Scientist: The target is a HEPN domain-containing protein from candidate-phyla bacteria: MNDTQLKLASISMDLKRVALSYYRNSNATAQTFSKEALKRSNEINIKSLKPYLAKILANLKTILNQKDKLKVAEDALMYSTILQNSVTSSEEKTDL

The starting binder is a nanobody, numbered sequentially rather than by an antibody scheme: EVQLVESGGGLVQAGGSLRLSCVASGIFARLYFSAWYRQPPGNERDWVATIHRSAILYADSVKGRFTVSRDNAKNTLYLQMNSLEPEDTATYYCWDRRRKIWGQGTLVTVSS

In silico complex, binder last:
Amino acid sequence: MNDTQLKLASISMDLKRVALSYYRNSNATAQTFSKEALKRSNEINIKSLKPYLAKILANLKTILNQKDKLKVAEDALMYSTILQNSVTSSEEKTDL
Amino acid sequence: EVQLVESGGGLVQAGGSLRLSCVASGIFARLYFSAWYRQPPGNERDWVATIHRSAILYADSVKGRFTVSRDNAKNTLYLQMNSLEPEDTATYYCWDRRRKIWGQGTLVTVSS
């Protein structure tokens, strides 16, 4: 994986942890992983991304700051799976 | 339009097993981002498990005992519940995020 793909994979993992933490009412843990996801997102060169990935990173702070924590959990998990699939070539080969 | 119908609830002794089903019916009734919740008598609805693509998440209280799965050909979400405890007594609901709908619920009662 190149450096951008490693960062996308790390953000994906952090977002899965955000989702699980909010589902389990562990708000402080969820906030910790939210901050890590945002920090990593700011380290990515947006110009190196396909448009749909750039849109996800641009919206990340918005979905993480929603007041309904179950909705945050759902949106974070959705973004996590999209980012995971974008780091893709080995996983995509096995799914078809 | 699309409806979710849970089934498989009933009375079971502690240590027993049940398998719940949630069938999505209607045009384009494909399940995608789906979850199980439960509402114990006199309490709020609690999250149990979520499945979306390859991601599967469980509440701590059910991890290792419950397994969620999905059969896309049948548009059916399953919850296999093993090693049931009286504290698992609740009405179980499925949730579909795409359509923002709940099923009607199915009652599970676990006796000592």

How does it sit?

Colleague: Against a helical face of the target. All structures and binding outcomes here are computed, not measured. The binder's Phe33 in CDR1 and His52 and Ala55 in CDR2 cover a patch around target Leu77, Met78 and Thr81. Binder Trp47, Thr50 and Leu57 gather around target Tyr23, and framework Asp60 pairs with target Arg24. From CDR3, Trp95 and Arg97 reach the target's acidic Glu74.

Scientist: Binder Thr50, in CDR2, rests against target Tyr23 and hydrogen-bonds to it. Tell me what T50I does to affinity.

Colleague: Lowers it sharply, by prediction, leaving no reliable binding pose. Isoleucine removes the hydroxyl and adds bulk, and either could be responsible.

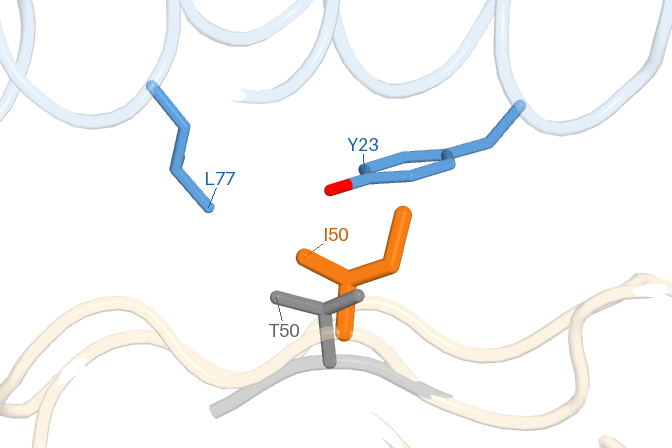
T50I overlaid on the earlier pose near target Tyr23 and Leu77, with the old side chain gray, the new one orange and target residues blue. Each close-up shows one of several predicted models, with close polar atoms joined by dashes; the text goes by what most predictions agree on, which may be fewer bonds.

Scientist: Arg53 in CDR2 only grazes target Thr81 and Asn85. Would R53K be a step backward?

Colleague: No, the prediction is more like standing still. Lysine lies against target Asp95, and probably changes little because it is another long, positive side chain in a lightly engaged spot. The starting design remains the running best.

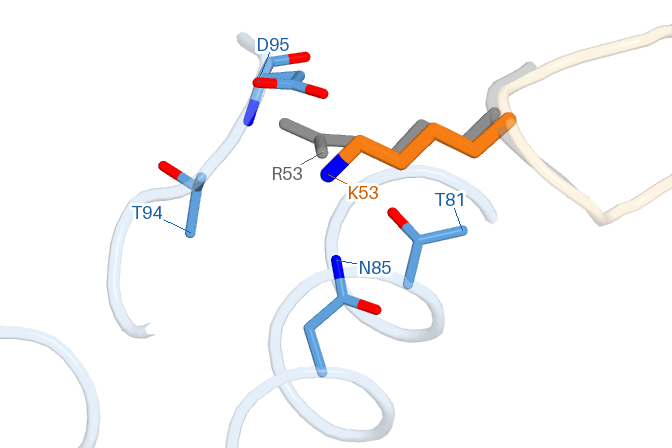
R53K with target Thr81, Asn85, Thr94 and Asp95.

Scientist: Lys100 in CDR3 has no lasting contact with the target. Does binding survive K100I intact?

Colleague: No, predicted binding weakens greatly, and the binder's placement becomes uncertain. The contacts don't explain this, though a branched, hydrophobic residue might alter the loop's shape.

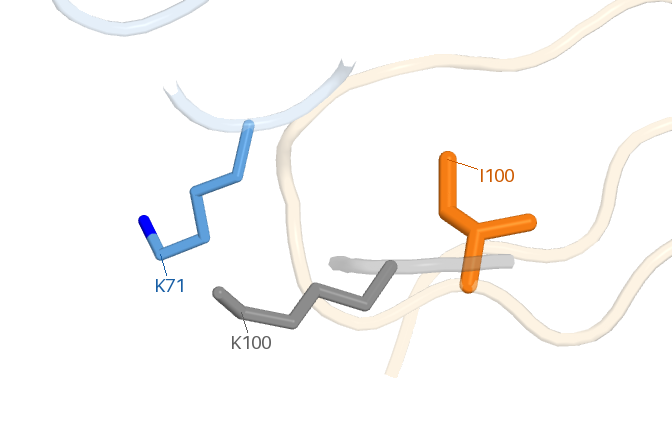
K100I overlaid on the earlier pose near target Lys71.

Scientist: Leu57 in CDR2 nestles among target Lys16, Leu20, Tyr23 and Leu77. Briefly: L57I and binding?

Colleague: Impairs it severely in the prediction, with no dependable pose. Isoleucine is as large as leucine and similarly greasy, but branches nearer the backbone, so exact shape seems to matter here.

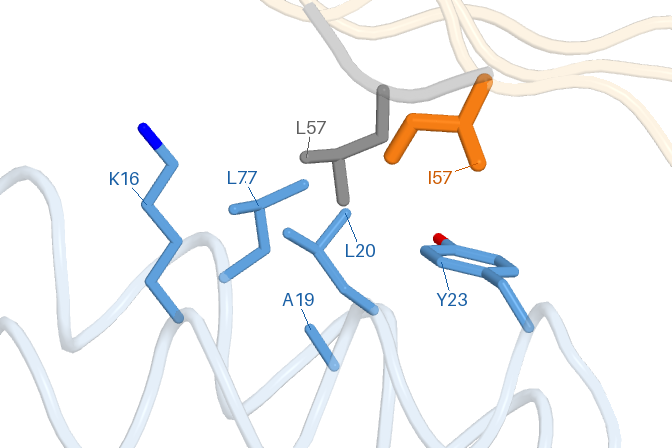
L57I among target Lys16, Ala19, Leu20, Tyr23 and Leu77.

Scientist: Binder His52 touches target Met78 and Thr81, hydrogen-bonding to the latter. Give a verdict on H52F: tighter, looser, or same binding?

Colleague: Tighter, as modelled, and this design becomes the running best. Phenylalanine touches both residues without the hydrogen bond, and binder Tyr32 now meets target Met78 too. A larger, less polar ring plausibly suits methionine and the methyl group of threonine well enough to outweigh the lost bond.

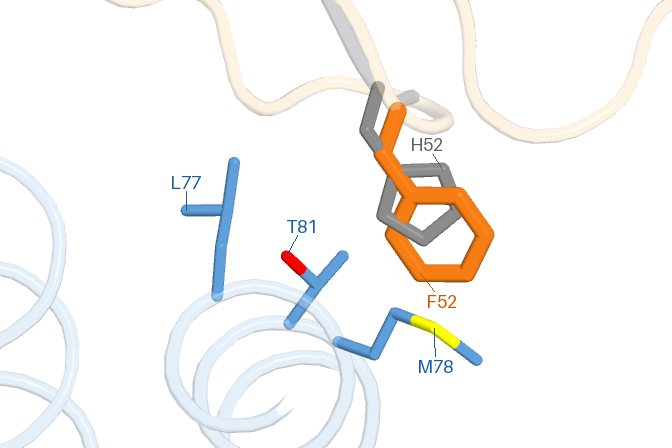
H52F beside target Leu77, Met78 and Thr81.

Scientist: So binder Tyr32, in CDR1, and Phe52 share target Met78. Binder Arg97 touches it too, and forms salt bridges with target Glu74 and Asp75, though close to the positive Lys71. Rate Y32D+F52Y+R97L: helps, hurts, or neutral?

Colleague: Hurts predicted binding badly, and no trustworthy pose emerges. Leucine cannot form salt bridges, and aspartate puts a charge by methionine. Either might do harm, but this design cannot separate the three replacements.

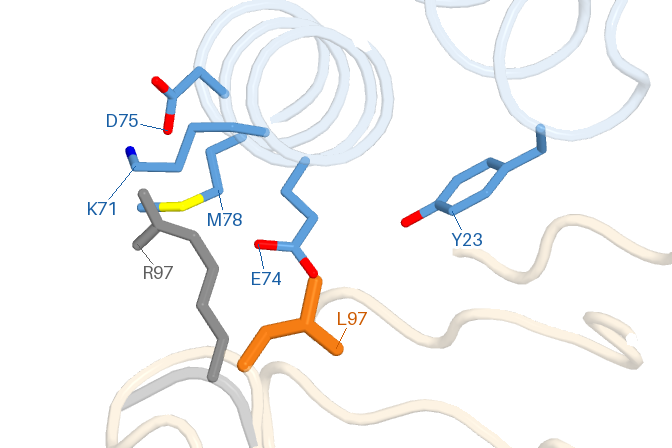
R97L overlaid on the earlier pose near target Lys71, Glu74, Asp75 and Met78.

Scientist: Binder Phe33 lies across target Glu74, Leu77 and Met78. Binder Tyr32 touches that methionine, and binder Arg53 now leans on target Thr81. Tell me what Y32L+F33G+R53L does to affinity.

Colleague: Lowers the expected affinity a great deal, with no clear docking position. I suspect the hole left by the Phe33 ring, though the other replacements may contribute.

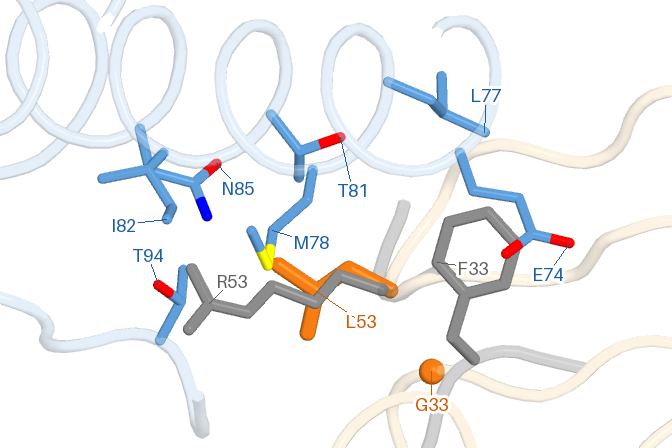
R53L and F33G with target Glu74, Leu77, Met78, Thr81 and Asn85.

Scientist: Binder Tyr32 and Phe52 cover target Met78, while binder Leu57 sits by target Leu20 and Tyr23. Would Y32D+F52V+L57N be a step backward?

Colleague: Yes, computed binding is much worse, and the pose is unresolved. Two rings disappear and a leucine turns polar, which probably strips away too much hydrophobic contact. No single replacement can be blamed.

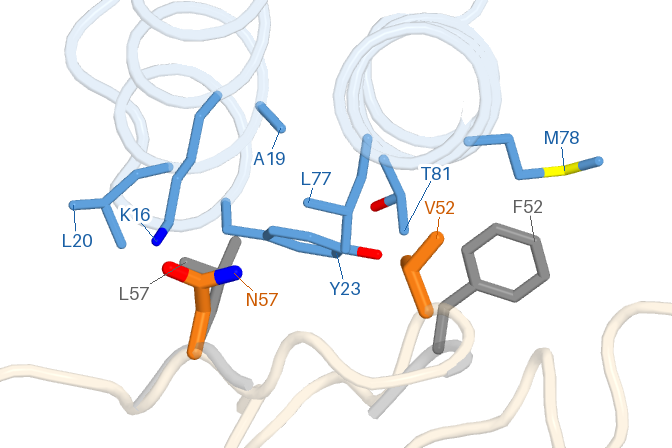
L57N and F52V overlaid on the earlier pose near target Leu20, Tyr23, Leu77, Met78 and Thr81.

Scientist: Binder Thr50 still has its hydrogen bond to target Tyr23. Does binding survive T50V intact?

Colleague: Yes, essentially intact in the prediction, though without a gain, so threonine stays. Valine touches target Tyr23 and Leu77. It has threonine's shape without the hydroxyl, suggesting that the bond is dispensable and that isoleucine's trouble is size. The comparison is imperfect, since the T50I design lacks Phe52.

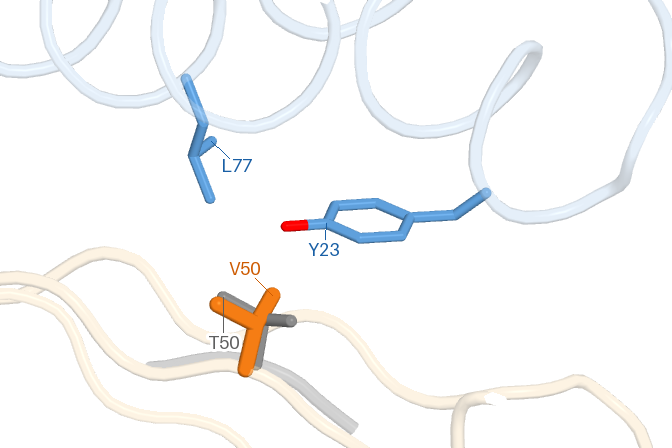
T50V beside target Tyr23 and Leu77.

Scientist: Take binder Phe33 alone, with its ring on target Glu74, Leu77 and Met78. Briefly: F33G and binding?

Colleague: Impairs it heavily, as computed, and the binder finds no convincing position. This replacement is therefore damaging even without Y32L and R53L. Glycine likely leaves the hydrophobic patch uncovered and may also loosen CDR1.

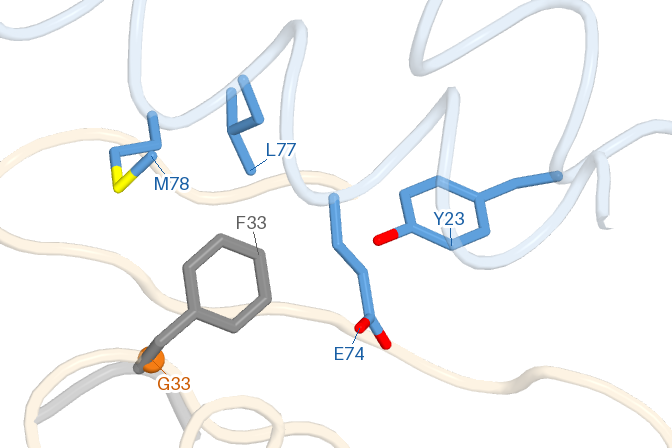
F33G with target Tyr23, Glu74, Leu77 and Met78.

Scientist: Binder Thr50 and Leu57 both meet target Tyr23, and binder Arg53 meets target Thr81. Your verdict on T50L+R53K+L57S: tighter, looser, or the same?

Colleague: Far looser, by prediction, with no settled pose. R53K alone makes little difference in the starting design, so suspicion falls on crowding by Leu50, lost hydrophobic contact at Ser57, or both.

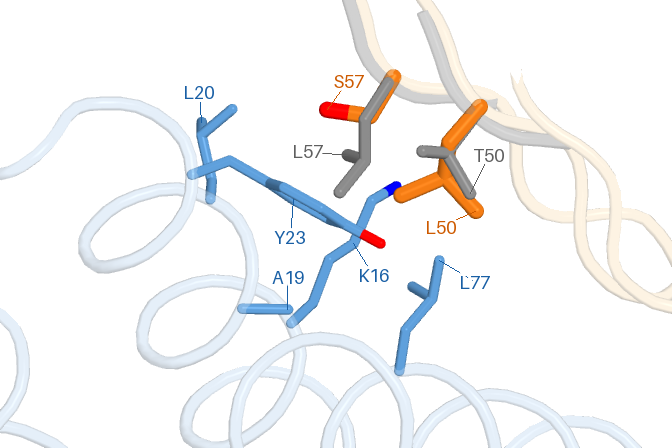
L57S and T50L overlaid on the earlier pose near target Lys16, Leu20, Tyr23 and Leu77.

Scientist: Binder Phe52 rests on target Met78 and Thr81, Ser54 in CDR2 just brushes target Asn85, and Arg98 in CDR3 has no consistent target partner. Rate F52Y+S54N+R98K: helps, hurts, or neutral?

Colleague: Helps predicted binding, and all three replacements enter the running best. Tyr52 keeps the ring's contacts, Asn54 hydrogen-bonds to target Asn85, and Lys98 stays unengaged. Binder Tyr32 leaves target Met78, and binder Ala55 leaves target Leu77. Asparagine reaches farther than serine, making its new bond an appealing explanation, but nothing isolates it. Tyrosine evidently can fit at 52, which points toward Y32D or R97L in the earlier design containing it.

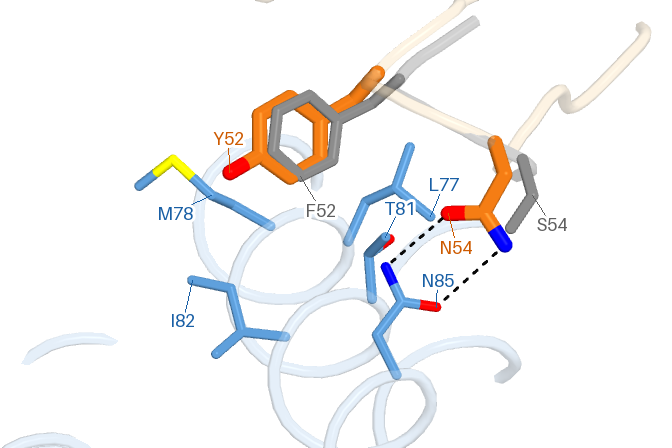
F52Y and S54N with target Met78, Thr81, Ile82 and Asn85.

Scientist: In this running best, binder Arg53 still lies against target Thr81. Tell me what R53K does to affinity here.

Colleague: Leaves the modelled affinity about unchanged, so arginine stays. Lysine makes the same contact, presumably because either side chain offers a suitable hydrocarbon stem.

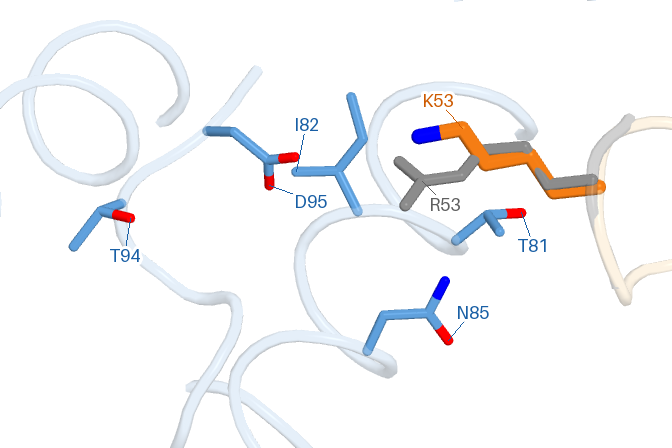
R53K near target Thr81, Ile82, Asn85, Thr94 and Asp95.

Scientist: Binder Phe33 covers target Leu77 and Met78, binder Thr50 now touches target Leu77 as well as Tyr23, and binder Arg97 bridges target Glu74 and Asp75. Would F33M+T50W+R97K be a step backward?

Colleague: Yes, a long one in the prediction, leaving no credible pose. Tryptophan is probably too large for position 50. Yet methionine also gives up a flat ring, and lysine keeps the charge without arginine's forked tip, so the cause may be shared.

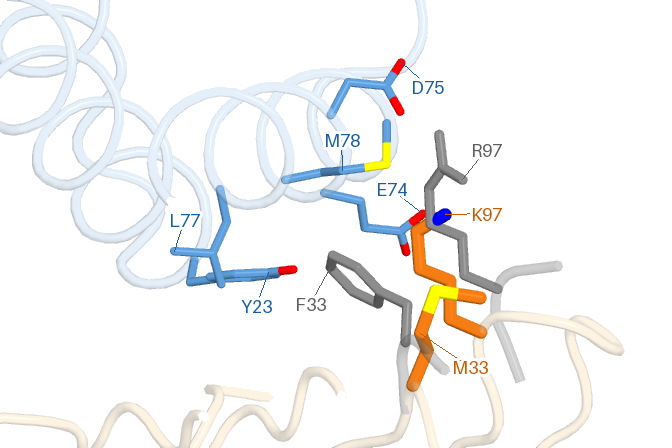
R97K and F33M with target Glu74, Asp75, Leu77 and Met78.

Scientist: Trp95 in CDR3 hydrogen-bonds to target Glu74. Does binding survive W95P intact?

Colleague: No, it is predicted to weaken, though less drastically than with the previous design. Proline makes no sustained target contact. Binder Arg97 stops lying against target Glu74, reaching Leu70 and forming a salt bridge with Asp68. Binder Leu57 picks up target Ala19, but binder Thr50 loses target Leu77, and binder Tyr58 loses its backbone hydrogen bond to target Arg24. Proline cannot donate a hydrogen bond and constrains the backbone, which may explain such widespread shifts.

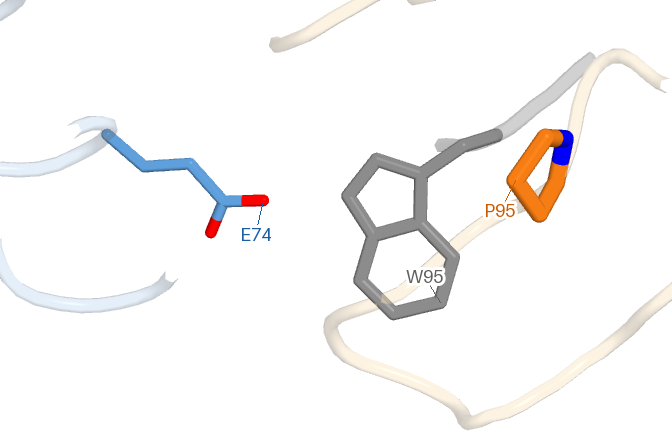
W95P beside target Glu74.

Scientist: Besides its salt bridges to target Glu74 and Asp75, binder Arg97 lies along target Met78. Briefly: R97Y and binding?

Colleague: Impairs it greatly, by prediction, and the pose is too uncertain to read. A neutral ring apparently cannot stand in for a flexible, positive side chain facing these acids.

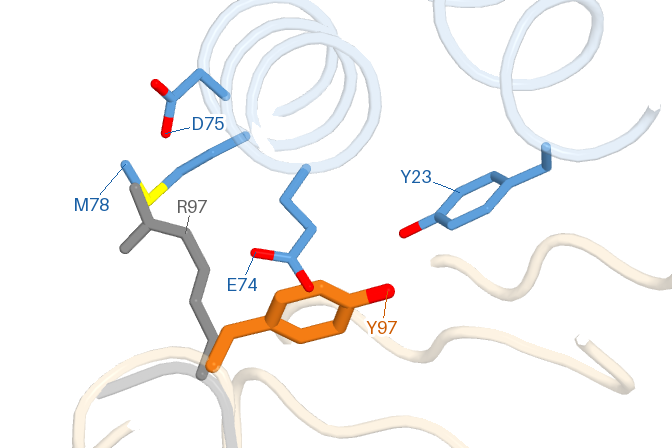
R97Y overlaid on the earlier pose near target Tyr23, Glu74, Asp75 and Met78.

Scientist: Binder Phe33 and Tyr52 share target Met78, and binder Tyr52 and Arg53 share target Thr81. Give a verdict on F33H+Y52F+R53Y: tighter, looser, or the same?

Colleague: Much looser, as modelled, with no reliable placement. Phe52 serves well in an earlier running best, so the likelier causes are a polar histidine on the hydrophobic patch or a bulky ring at 53. This design doesn't distinguish them.

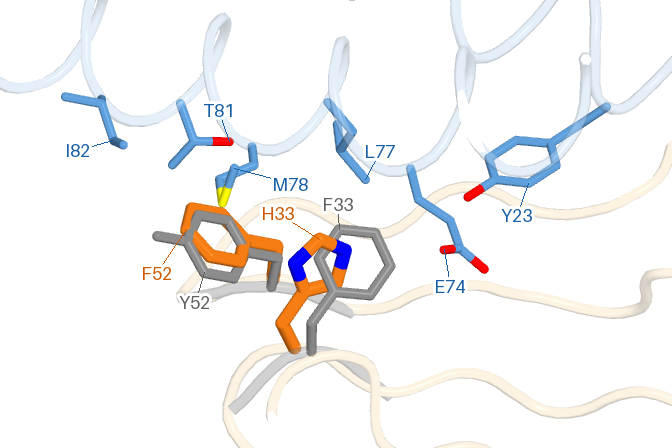
Y52F and F33H with target Glu74, Leu77, Met78 and Thr81.

Scientist: Back to binder Arg97 and its target partners Glu74, Asp75 and Met78. Rate R97H: helps, hurts, or neutral?

Colleague: Hurts computed binding severely. Histidine touches and hydrogen-bonds to target Glu74 but forms neither salt bridge. Binder Phe33 loses target Leu77 and Met78, and binder Arg53 loses target Thr81. New contacts from binder Tyr52 to target Leu77, and a salt bridge from binder Lys100 to target Glu74, don't compensate. Histidine is shorter and mostly neutral, so reach and charge both seem to matter.

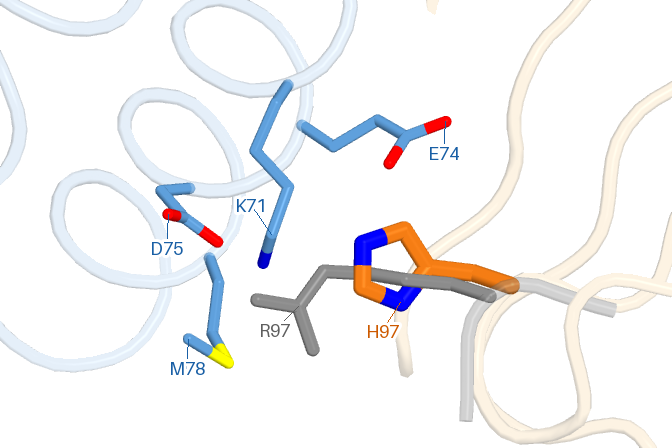
R97H among target Lys71, Glu74, Asp75 and Met78.

Scientist: Ala55 in CDR2 now sits against target Thr81. Tell me what A55G does to affinity.

Colleague: Lowers it steeply, by prediction. Glycine holds no stable contact, binder Tyr52 moves from target Met78 and Thr81 to Leu77, and binder Thr50 loses that leucine. Binder Tyr37 gains target Leu70, and binder Asn54 hydrogen-bonds to target Gln84. Alanine's methyl may both fill a small space and restrain CDR2, keeping its neighbours aligned.

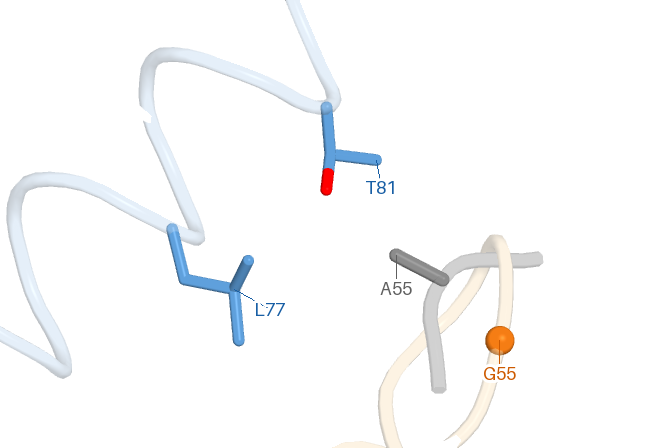
A55G beside target Leu77 and Thr81.

Scientist: Which design is best overall?

Colleague: The one reached through H52F and then F52Y+S54N+R98K, which amounts to H52Y+S54N+R98K. It is predicted to bind far better than the start, with a confidently modelled interface. Its sequence is: EVQLVESGGGLVQAGGSLRLSCVASGIFARLYFSAWYRQPPGNERDWVATIYRNAILYADSVKGRFTVSRDNAKNTLYLQMNSLEPEDTATYYCWDRKRKIWGQGTLVTVSS

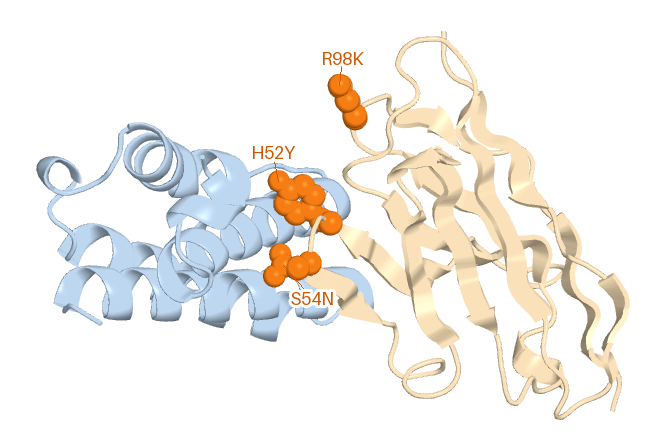
The whole final complex, with the target pale blue, the binder pale orange and the side chains changed by H52Y+S54N+R98K as orange spheres.

Scientist: What does this target want from a binder?

Colleague: The predictions favor closely fitted hydrophobic cover for its Leu20, Tyr23, Leu77 and Met78. On the binder, that means phenylalanine at 33, leucine at 57, a small threonine or valine at 50, and phenylalanine or tyrosine at 52, with Ala55 against target Thr81.

Around that patch, they favor binder Arg97 facing target Glu74 and Asp75, supported by binder Trp95. Binder Asn54 may help through target Asn85, and position 53 takes arginine or lysine. Binder Trp47 on target Leu20 and Tyr23, and binder Tyr58 and Asp60 at target Arg24, also make contacts, though no replacement tests them.

They argue against extra bulk at 50, altered branching at 57, glycine at 33 or 55, proline at 95 and uncharged residues at 97. They also favor keeping binder Lys100 over isoleucine, since even a residue with no lasting target contact is not necessarily free to change.